The starting design is an 83-residue helical minibinder modelled against thioredoxin. All structures and effects on binding described here come from structure prediction, so they are plausible estimates rather than measurements.

Target sequence: MAVAVTTDQTFENDTAKGVTLTDFWATWCGPCRMQSPVVEQLSQEMDNVTFNKMDVDQNPNTAQQFGIMSIPTLLVKKDGEVVDSIVGYHSKEQLQKILDQYL

Starting binder sequence: GDDDDDDEYEKYSYFYIFKLALRILKKKAKKGNKEARKLYRVLKRKADEVDDGDDEDSIYLIYKFFKKNYKEIRKTVKKILKQ

The two are predicted to dock like this:
């Protein structure tokens, strides 16, 4: 599956069911550009997780609401509840291990 | 030695927080908070001086400014948010 775009208006619905991972990023963020292809590759390998991305410049309200204070941050929700906040660059293997904890 | 490795992630985090502070202060200023308006003008002028771009030069210049002034700016923003 591909990484879907989520926005301030759609985020709650896009992350309401199952295990979801949302990549909070911005175009100017070098480490975010390194993280993005890792998240995309993982989305093709893990059918049981929904992967989203959110541009924090275009969608500042959700990042503020969930206390995102640095980027990249990968916010993990399970059935609408935040269960993890993964700050900074992580490898595919690290992310898979983390996500497996919630499945 | 120098802690050069810290600067690579750190500048993006400070730049993000700087942009967040501008947004918060602008909103509070529009609602009449005079302290927010004063700080917003200071930060906005700094953002405008670097051509308001999101390129690496702009990120670095904002990072240097914000890191040097971070403690004072954070204290003021926290005070404003309590209002």
């Amino acid at each position: 599956m591909a990484v879907a775009v989520t926005t301030d208006q759609t985020f709650e619905n896009d992350t309401a069911k199952g295990v979801t991972l949302t990549d909070f990023w911005a175009t100017w963020c070098g480490p975010c550009r390194m993280q993005s292809p890792v998240v995309e590759q993982l989305s093709q390998e893990m059918d049981n997780v929904t992967f989203n991305k959110m541009d924090v410049d275009q969608n500042p309200n959700t990042a503020q609401q969930f206390g995102i204070m640095s980027i990249p941050t990968l916010l993990v929700k399970k059935d609408g509840e935040v269960v993890d906040s993964i700050v900074g660059y992580h490898s595919k293997e690290q992310l898979q291990k983390i996500l497996d904890q919630y499945l | 030695g120098d802690d050069d490795d810290d600067d690579e992630y750190e500048k993006y985090s400070y730049f993000y927080i700087f942009k967040l502070a501008l947004r918060i202060l602008k909103k509070k200023a529009k609602k009449g908070n005079k302290e927010a308006r004063k700080l917003y003008r200071v930060l906005k002028r700094k953002a405008d001086e670097v051509d308001d771009g999101d390129d690496e030069d702009s990120i670095y210049l904002i990072y240097k400014f914000f890191k040097k002034n971070y403690k004072e700016i954070r204290k003021t923003v926290k005070k404003i948010l309590k209002q």

The binder rests mainly on its first helix. Its Tyr9 touches target Pro31, and its Tyr12 covers the target stretch from Trp28 to Pro31. Binder Tyr16 sits among target Trp28, Val56, Ile68, Met69 and Ser70, hydrogen-bonding to the Ile68 backbone, while binder Lys19 forms a salt bridge with target Asp57. The binder's Phe15, loop residue Asp54 and third-helix Ile59 also gather around target Trp28. All edits are to the binder.

## Design 1: positions 9 and 12

With Tyr9His + Tyr12Asp, predicted binding is much weaker than for the starting design. Both tyrosines originally lie against target Pro31, and the variant cannot be placed reliably. A short, charged aspartate is probably a poor cover for this surface, though the two edits cannot be separated.

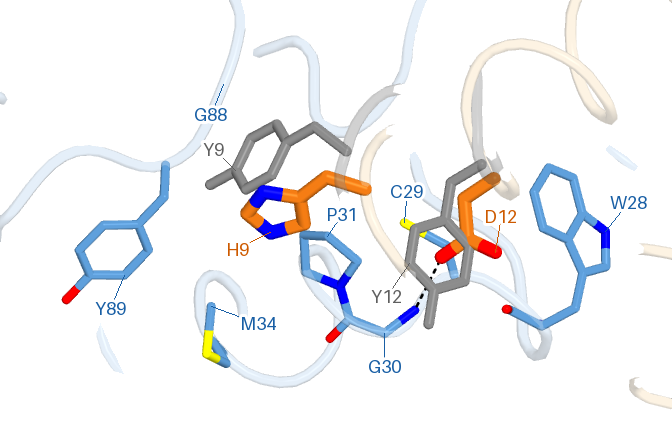
Tyr9His and Tyr12Asp near target Trp28 to Pro31, with old side chains gray, new ones orange and target residues blue. These views use one predicted model apiece and draw its polar contacts as dashes; the discussion ignores those that don't recur across predictions.

## Design 2: positions 8, 13 and 20

Glu8Asp + Ser13Ile + Leu20Phe is predicted to be severely damaging. In the current lead, Glu8 has no stable partner, Ser13 meets target Ser70 and Leu20 meets target Gln64. Larger side chains at the two contact positions may crowd the interface, but no dependable pose emerges to confirm this.

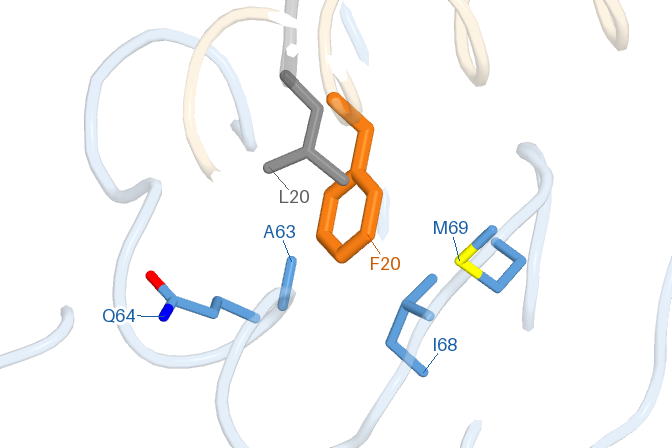
Leu20Phe beside target Ala63, Gln64, Ile68 and Met69.

## Design 3: positions 15, 16 and 17

Phe15Tyr + Tyr16Trp + Ile17Leu leaves predicted affinity about level and is not kept. Tryptophan fills the same site, adding target Ala63 but losing the hydrogen bond to Ile68. Binder Leu17 retains target Met69, whereas Tyr15 lets go of target Trp28.

The binder also shifts: its Tyr12 leaves target Cys29 to Pro31, while its Tyr9 gains target Trp28, Cys29 and a hydrogen bond to the Ile71 backbone. These gains and losses may cancel.

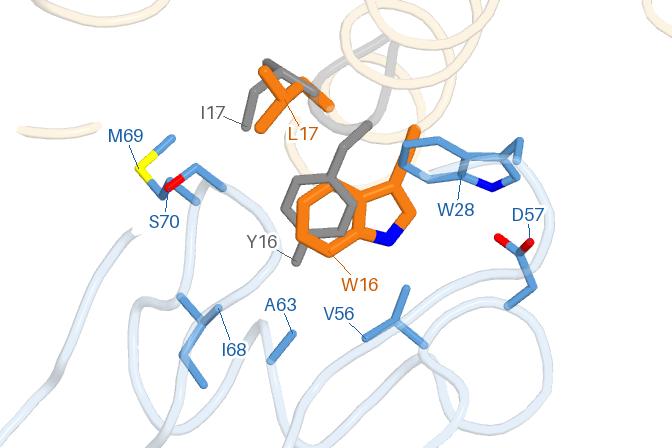
Tyr16Trp and Ile17Leu with target Trp28, Val56, Ala63 and Met69.

## Design 4: positions 19, 23 and 59

Predicted affinity falls steeply with Lys19Arg + Arg23Phe + Ile59Tyr. The original residues supply, respectively, the salt bridge to target Asp57 and packing against target Pro60 and Trp28. The variant's placement is uncertain, so it is unclear which change matters most.

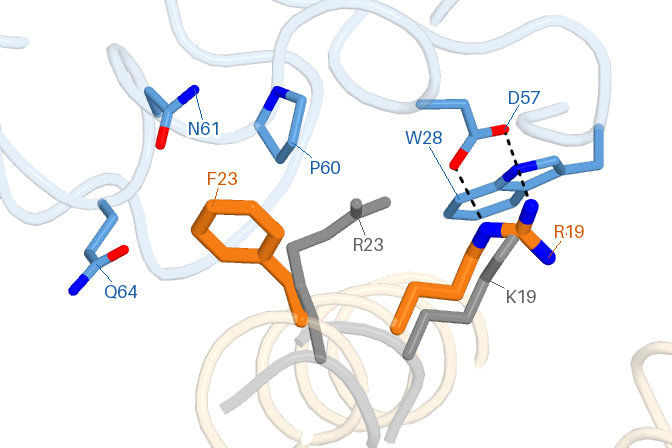
Lys19Arg and Arg23Phe near target Trp28, Asp57 and Pro60.

## Design 5: positions 16 and 23

Tyr16Asp + Arg23Pro is expected to give a far weaker binder, and no reliable complex is found. Aspartate puts a charge where the ring lay among target Trp28, Val56 and Ile68. Proline replaces the residue touching target Pro60 and may distort the binder's first helix. Either could account for the loss.

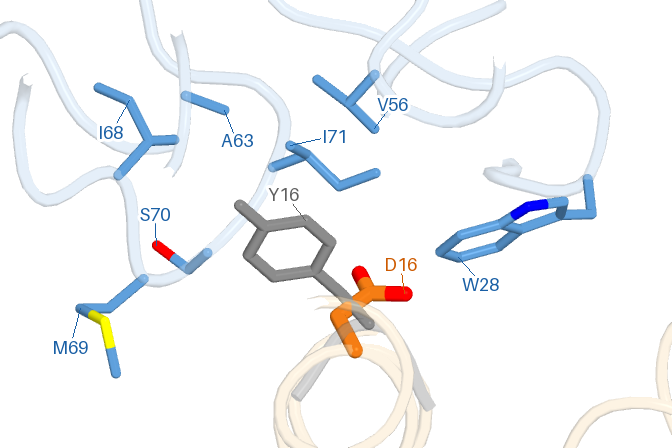
Tyr16Asp, laid onto the earlier design's pose, among target Trp28, Val56 and Ile68.

## Design 6: positions 16 and 28

Tyr16Phe + Lys28Glu is predicted to be tolerated, without displacing the current lead. Phenylalanine keeps the ring's packing and adds target Ala63, but lacks the hydroxyl that bonds to target Ile68. Binder position 28 has no lasting contact either way. In this setting, the hydrogen bond appears dispensable.

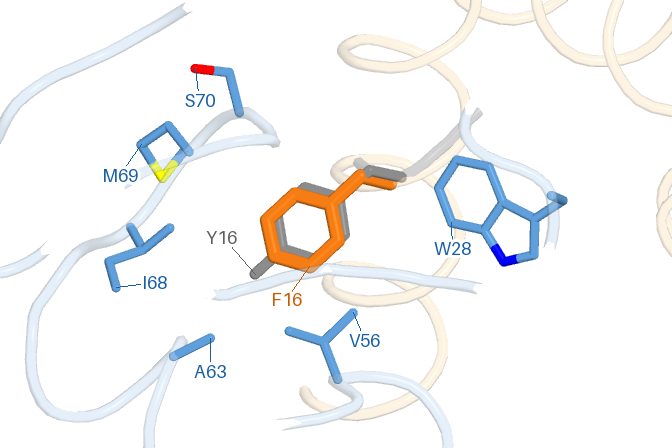
Tyr16Phe among target Trp28, Val56, Ala63 and Ile68.

## Design 7: positions 16 and 17

Predicted binding is weaker with Tyr16Leu + Ile17Leu. The old residues span target Trp28 to one side and Met69 to the other, and the new ones cannot be located with confidence. Since Leu17 appears harmless in design 3, loss of the aromatic ring at binder position 16 is the likelier cause.

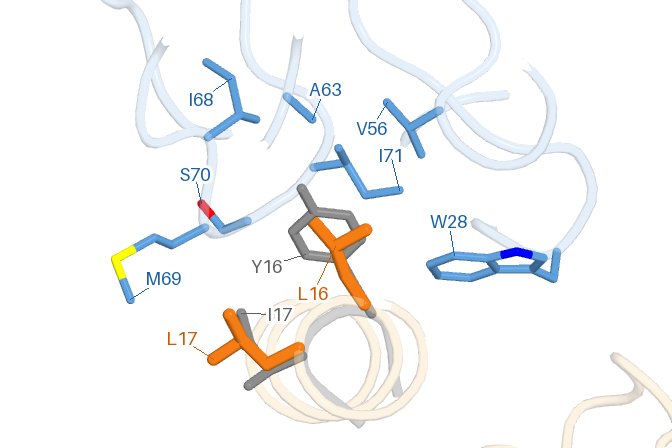
Tyr16Leu and Ile17Leu near target Trp28, Ile68 and Met69.

## Design 8: positions 13, 54 and 81

Predicted affinity rises with Ser13Thr + Asp54Glu + Leu81Gln, and this design becomes the current lead. Threonine keeps the packing against target Ser70 and adds a hydrogen bond to it. Binder Glu54 still touches target Trp28 near the like-charged Asp57, and binder Gln81 only grazes target Gln64. Binder Tyr16 loses its packing with target Ile68. The new hydrogen bond is a plausible source of the gain, although no edit is isolated.

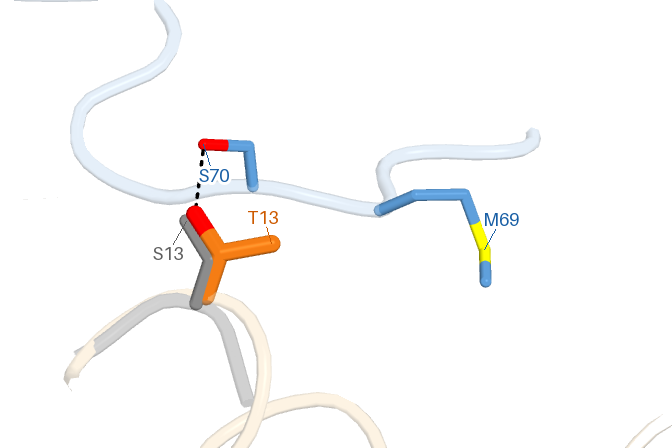
Ser13Thr beside target Met69 and Ser70.

## Design 9: positions 9 and 12

Tyr9Met + Tyr12Lys is predicted to be highly damaging. In the current lead, Tyr9 lies against target Pro31, Gly88 and Tyr89 and bonds to the Tyr89 backbone, while Tyr12 covers target Trp28 to Pro31. The variant has no trustworthy pose. As in design 1, a charged residue replacing the ring at position 12 is a reasonable suspect.

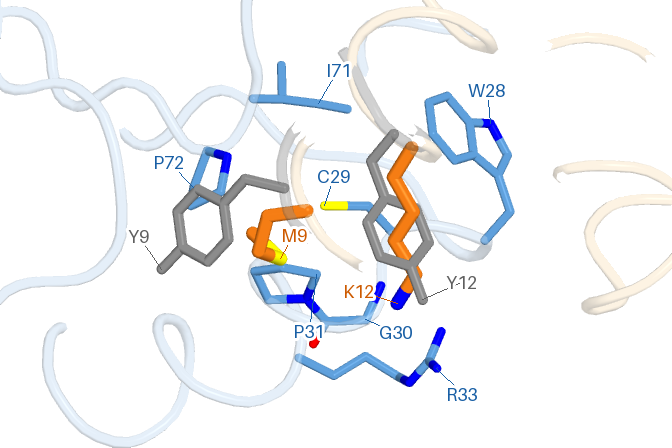
Tyr9Met and Tyr12Lys, laid onto the earlier design's pose, near target Trp28, Pro31 and Ile71.

## Design 10: positions 9 and 17

With Tyr9Gln + Ile17Leu, predicted binding is much stronger, and both edits carry forward. Glutamine gives up the tyrosine's contacts with target Pro31, Gly88 and Tyr89 and instead hydrogen-bonds to the backbone of target Ile71. Its flexible amide seems well suited to an exposed loop backbone. Leucine meets target Met69 just as isoleucine does, so the contacts point toward position 9 without proving it responsible.

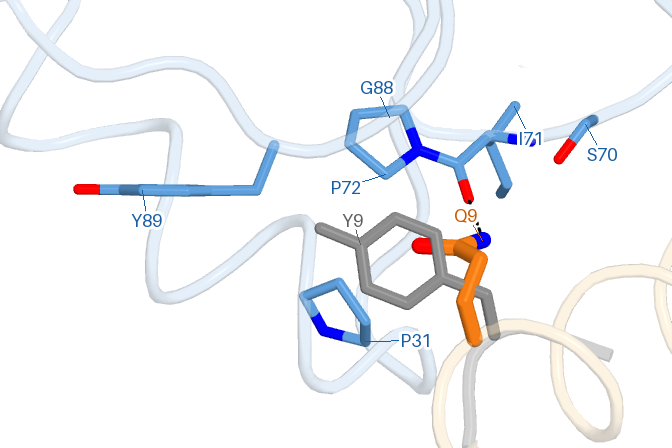
Tyr9Gln with target Pro31, Ile71, Gly88 and Tyr89.

## Design 11: positions 12, 19 and 56

Tyr12Arg + Lys19Pro + Glu56Ser makes predicted affinity fall sharply, leaving no well-defined complex. The edits remove the ring over target Trp28 to Pro31, the lysine paired with target Asp57 and a glancing contact with target Arg33. Proline may also disrupt the binder's first helix, so several causes are possible.

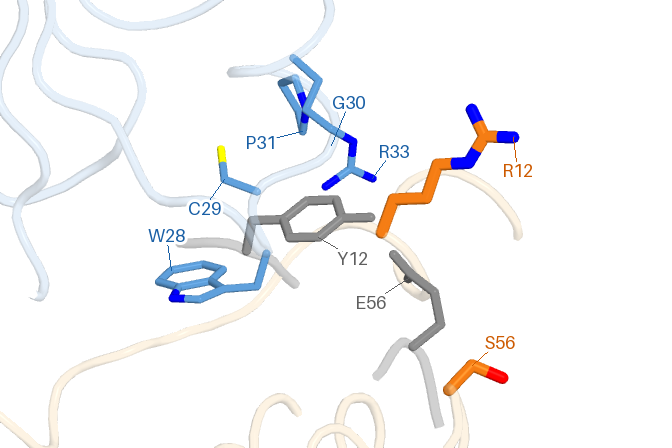
Tyr12Arg and Glu56Ser, laid onto the earlier design's pose, near target Trp28, Pro31 and Arg33.

## Design 12: positions 2 and 16

Asp2Pro + Tyr16Phe is expected to yield a much weaker binder than the current lead. Position 2 makes no consistent contact before or after. Phenylalanine preserves the ring's packing, which in this lead covers target Trp28, Val56 and Ile68 to Ile71, but loses the bond to the Ile68 backbone. That bond may matter more here than in design 6, though the contacts do not show why.

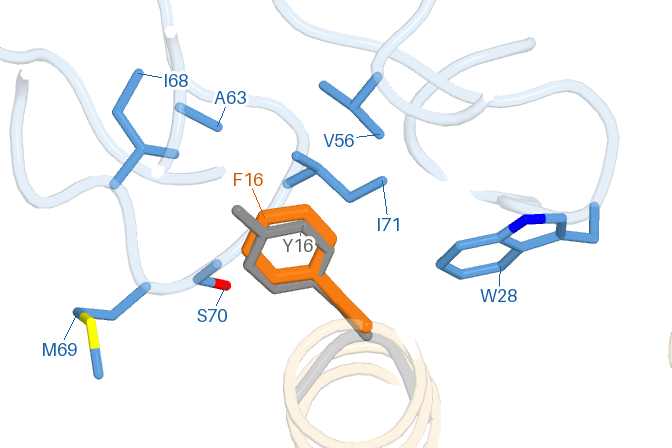
Tyr16Phe among target Trp28, Ile68, Ser70 and Ile71.

## Design 13: positions 16 and 79

For Tyr16Phe + Lys79Arg, predicted binding is again far weaker. Position 79, in the binder's third helix, engages the target with neither side chain. The ring at position 16 once more keeps its packing and loses the bond to target Ile68. Two similar losses with different accompanying edits implicate the missing hydroxyl.

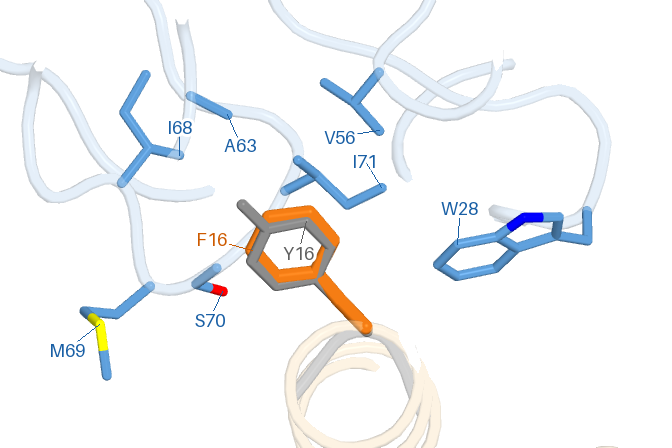
Tyr16Phe beside target Val56, Ile68 and Met69.

## Design 14: positions 16, 20 and 22

Tyr16Phe + Leu20Gln + Leu22Lys is predicted to be advantageous and becomes the current lead. Binder Phe16 again packs without a hydrogen bond. One helical turn away, however, Gln20 trades the leucine's contact with target Gln64 for a hydrogen bond to the backbone of target Ile68. Glutamine thus appears to take over the hydroxyl's job, which would explain the contrast with designs 12 and 13. Binder Lys22 has no regular target partner, though an indirect contribution is possible.

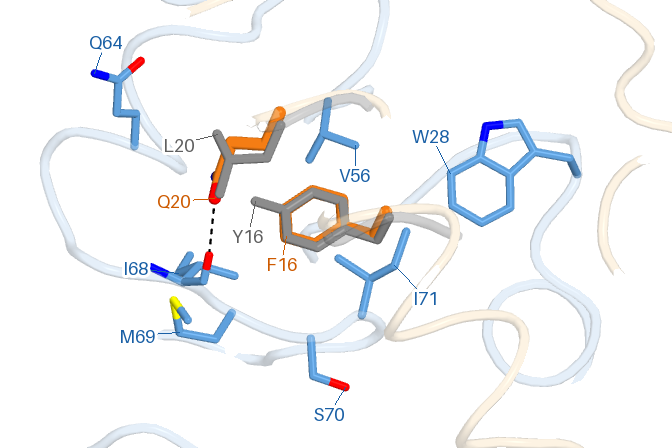
Tyr16Phe and Leu20Gln with target Trp28, Gln64 and Ile68.

## Design 15: positions 5 and 11

Predicted affinity is essentially unchanged by Asp5Pro + Lys11Arg, and the current lead stands. Both positions lie early in the binder's first helix and lack persistent target contacts before and after, which fits the outcome.

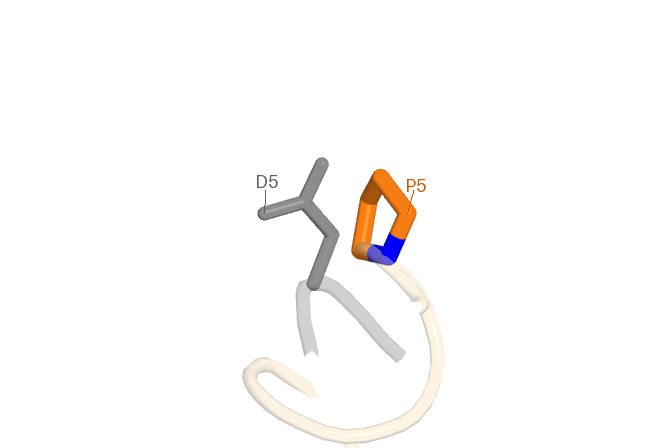
Asp5Pro, with no target residue near enough to be drawn.

## Design 16: positions 5, 6 and 52

Asp5Pro + Asp6Glu + Asp52Gly is predicted to be tolerated, with no clear gain, and is not kept. Neither the two first-helix positions nor loop position 52 holds a target contact in either form. Proline is generally easier to accommodate at the start of a helix than in its middle.

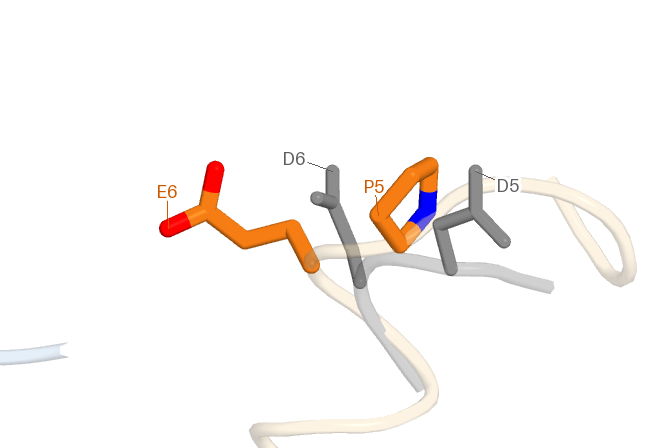
Asp5Pro and Asp6Glu, with no target residue close enough to appear.

## The final design and what the target favors

Design 14 is the best overall, with predicted binding far stronger than at the start and a confidently modelled interface. It carries Tyr9Gln + Ser13Thr + Tyr16Phe + Ile17Leu + Leu20Gln + Leu22Lys + Asp54Glu + Leu81Gln.

Final binder sequence: GDDDDDDEQEKYTYFFLFKQAKRILKKKAKKGNKEARKLYRVLKRKADEVDDGEDEDSIYLIYKFFKKNYKEIRKTVKKIQKQ

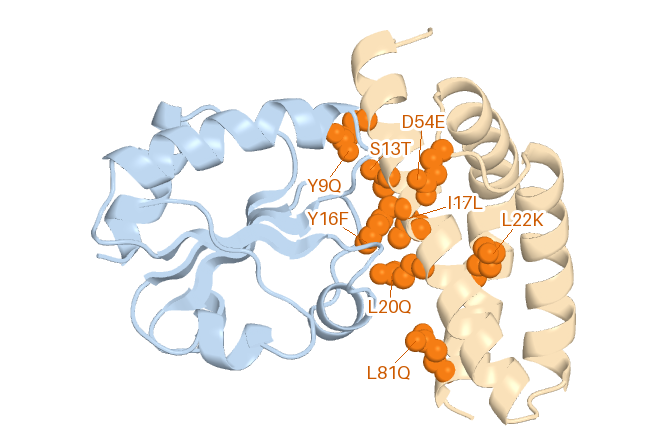
The final complex, with the target pale blue, the binder pale orange and side chains that differ from the start as orange spheres.

The predictions favor a helix that presents two aromatic rings: tyrosine at binder position 12 over target Trp28 to Pro31, and a ring at position 16 between target Trp28, Val56 and the Ile68 to Ile71 loop. Binder Phe15, Lys19, Glu54 and Ile59 complete the packing around target Trp28, with the lysine also pairing with target Asp57. An aliphatic residue at binder position 17 suits target Met69.

They also favor neutral polar side chains that hydrogen-bond along that target loop: binder Gln9 to the Ile71 backbone, Thr13 to Ser70, and Gln20 to the Ile68 backbone. In the later designs, phenylalanine at position 16 fares well only where Gln20 supplies that last bond.

The predictions disfavor designs with charged residues at binder positions 12 or 16, leucine at 16, or proline within the contacting stretch of the helix, although each of these is seen only alongside other edits.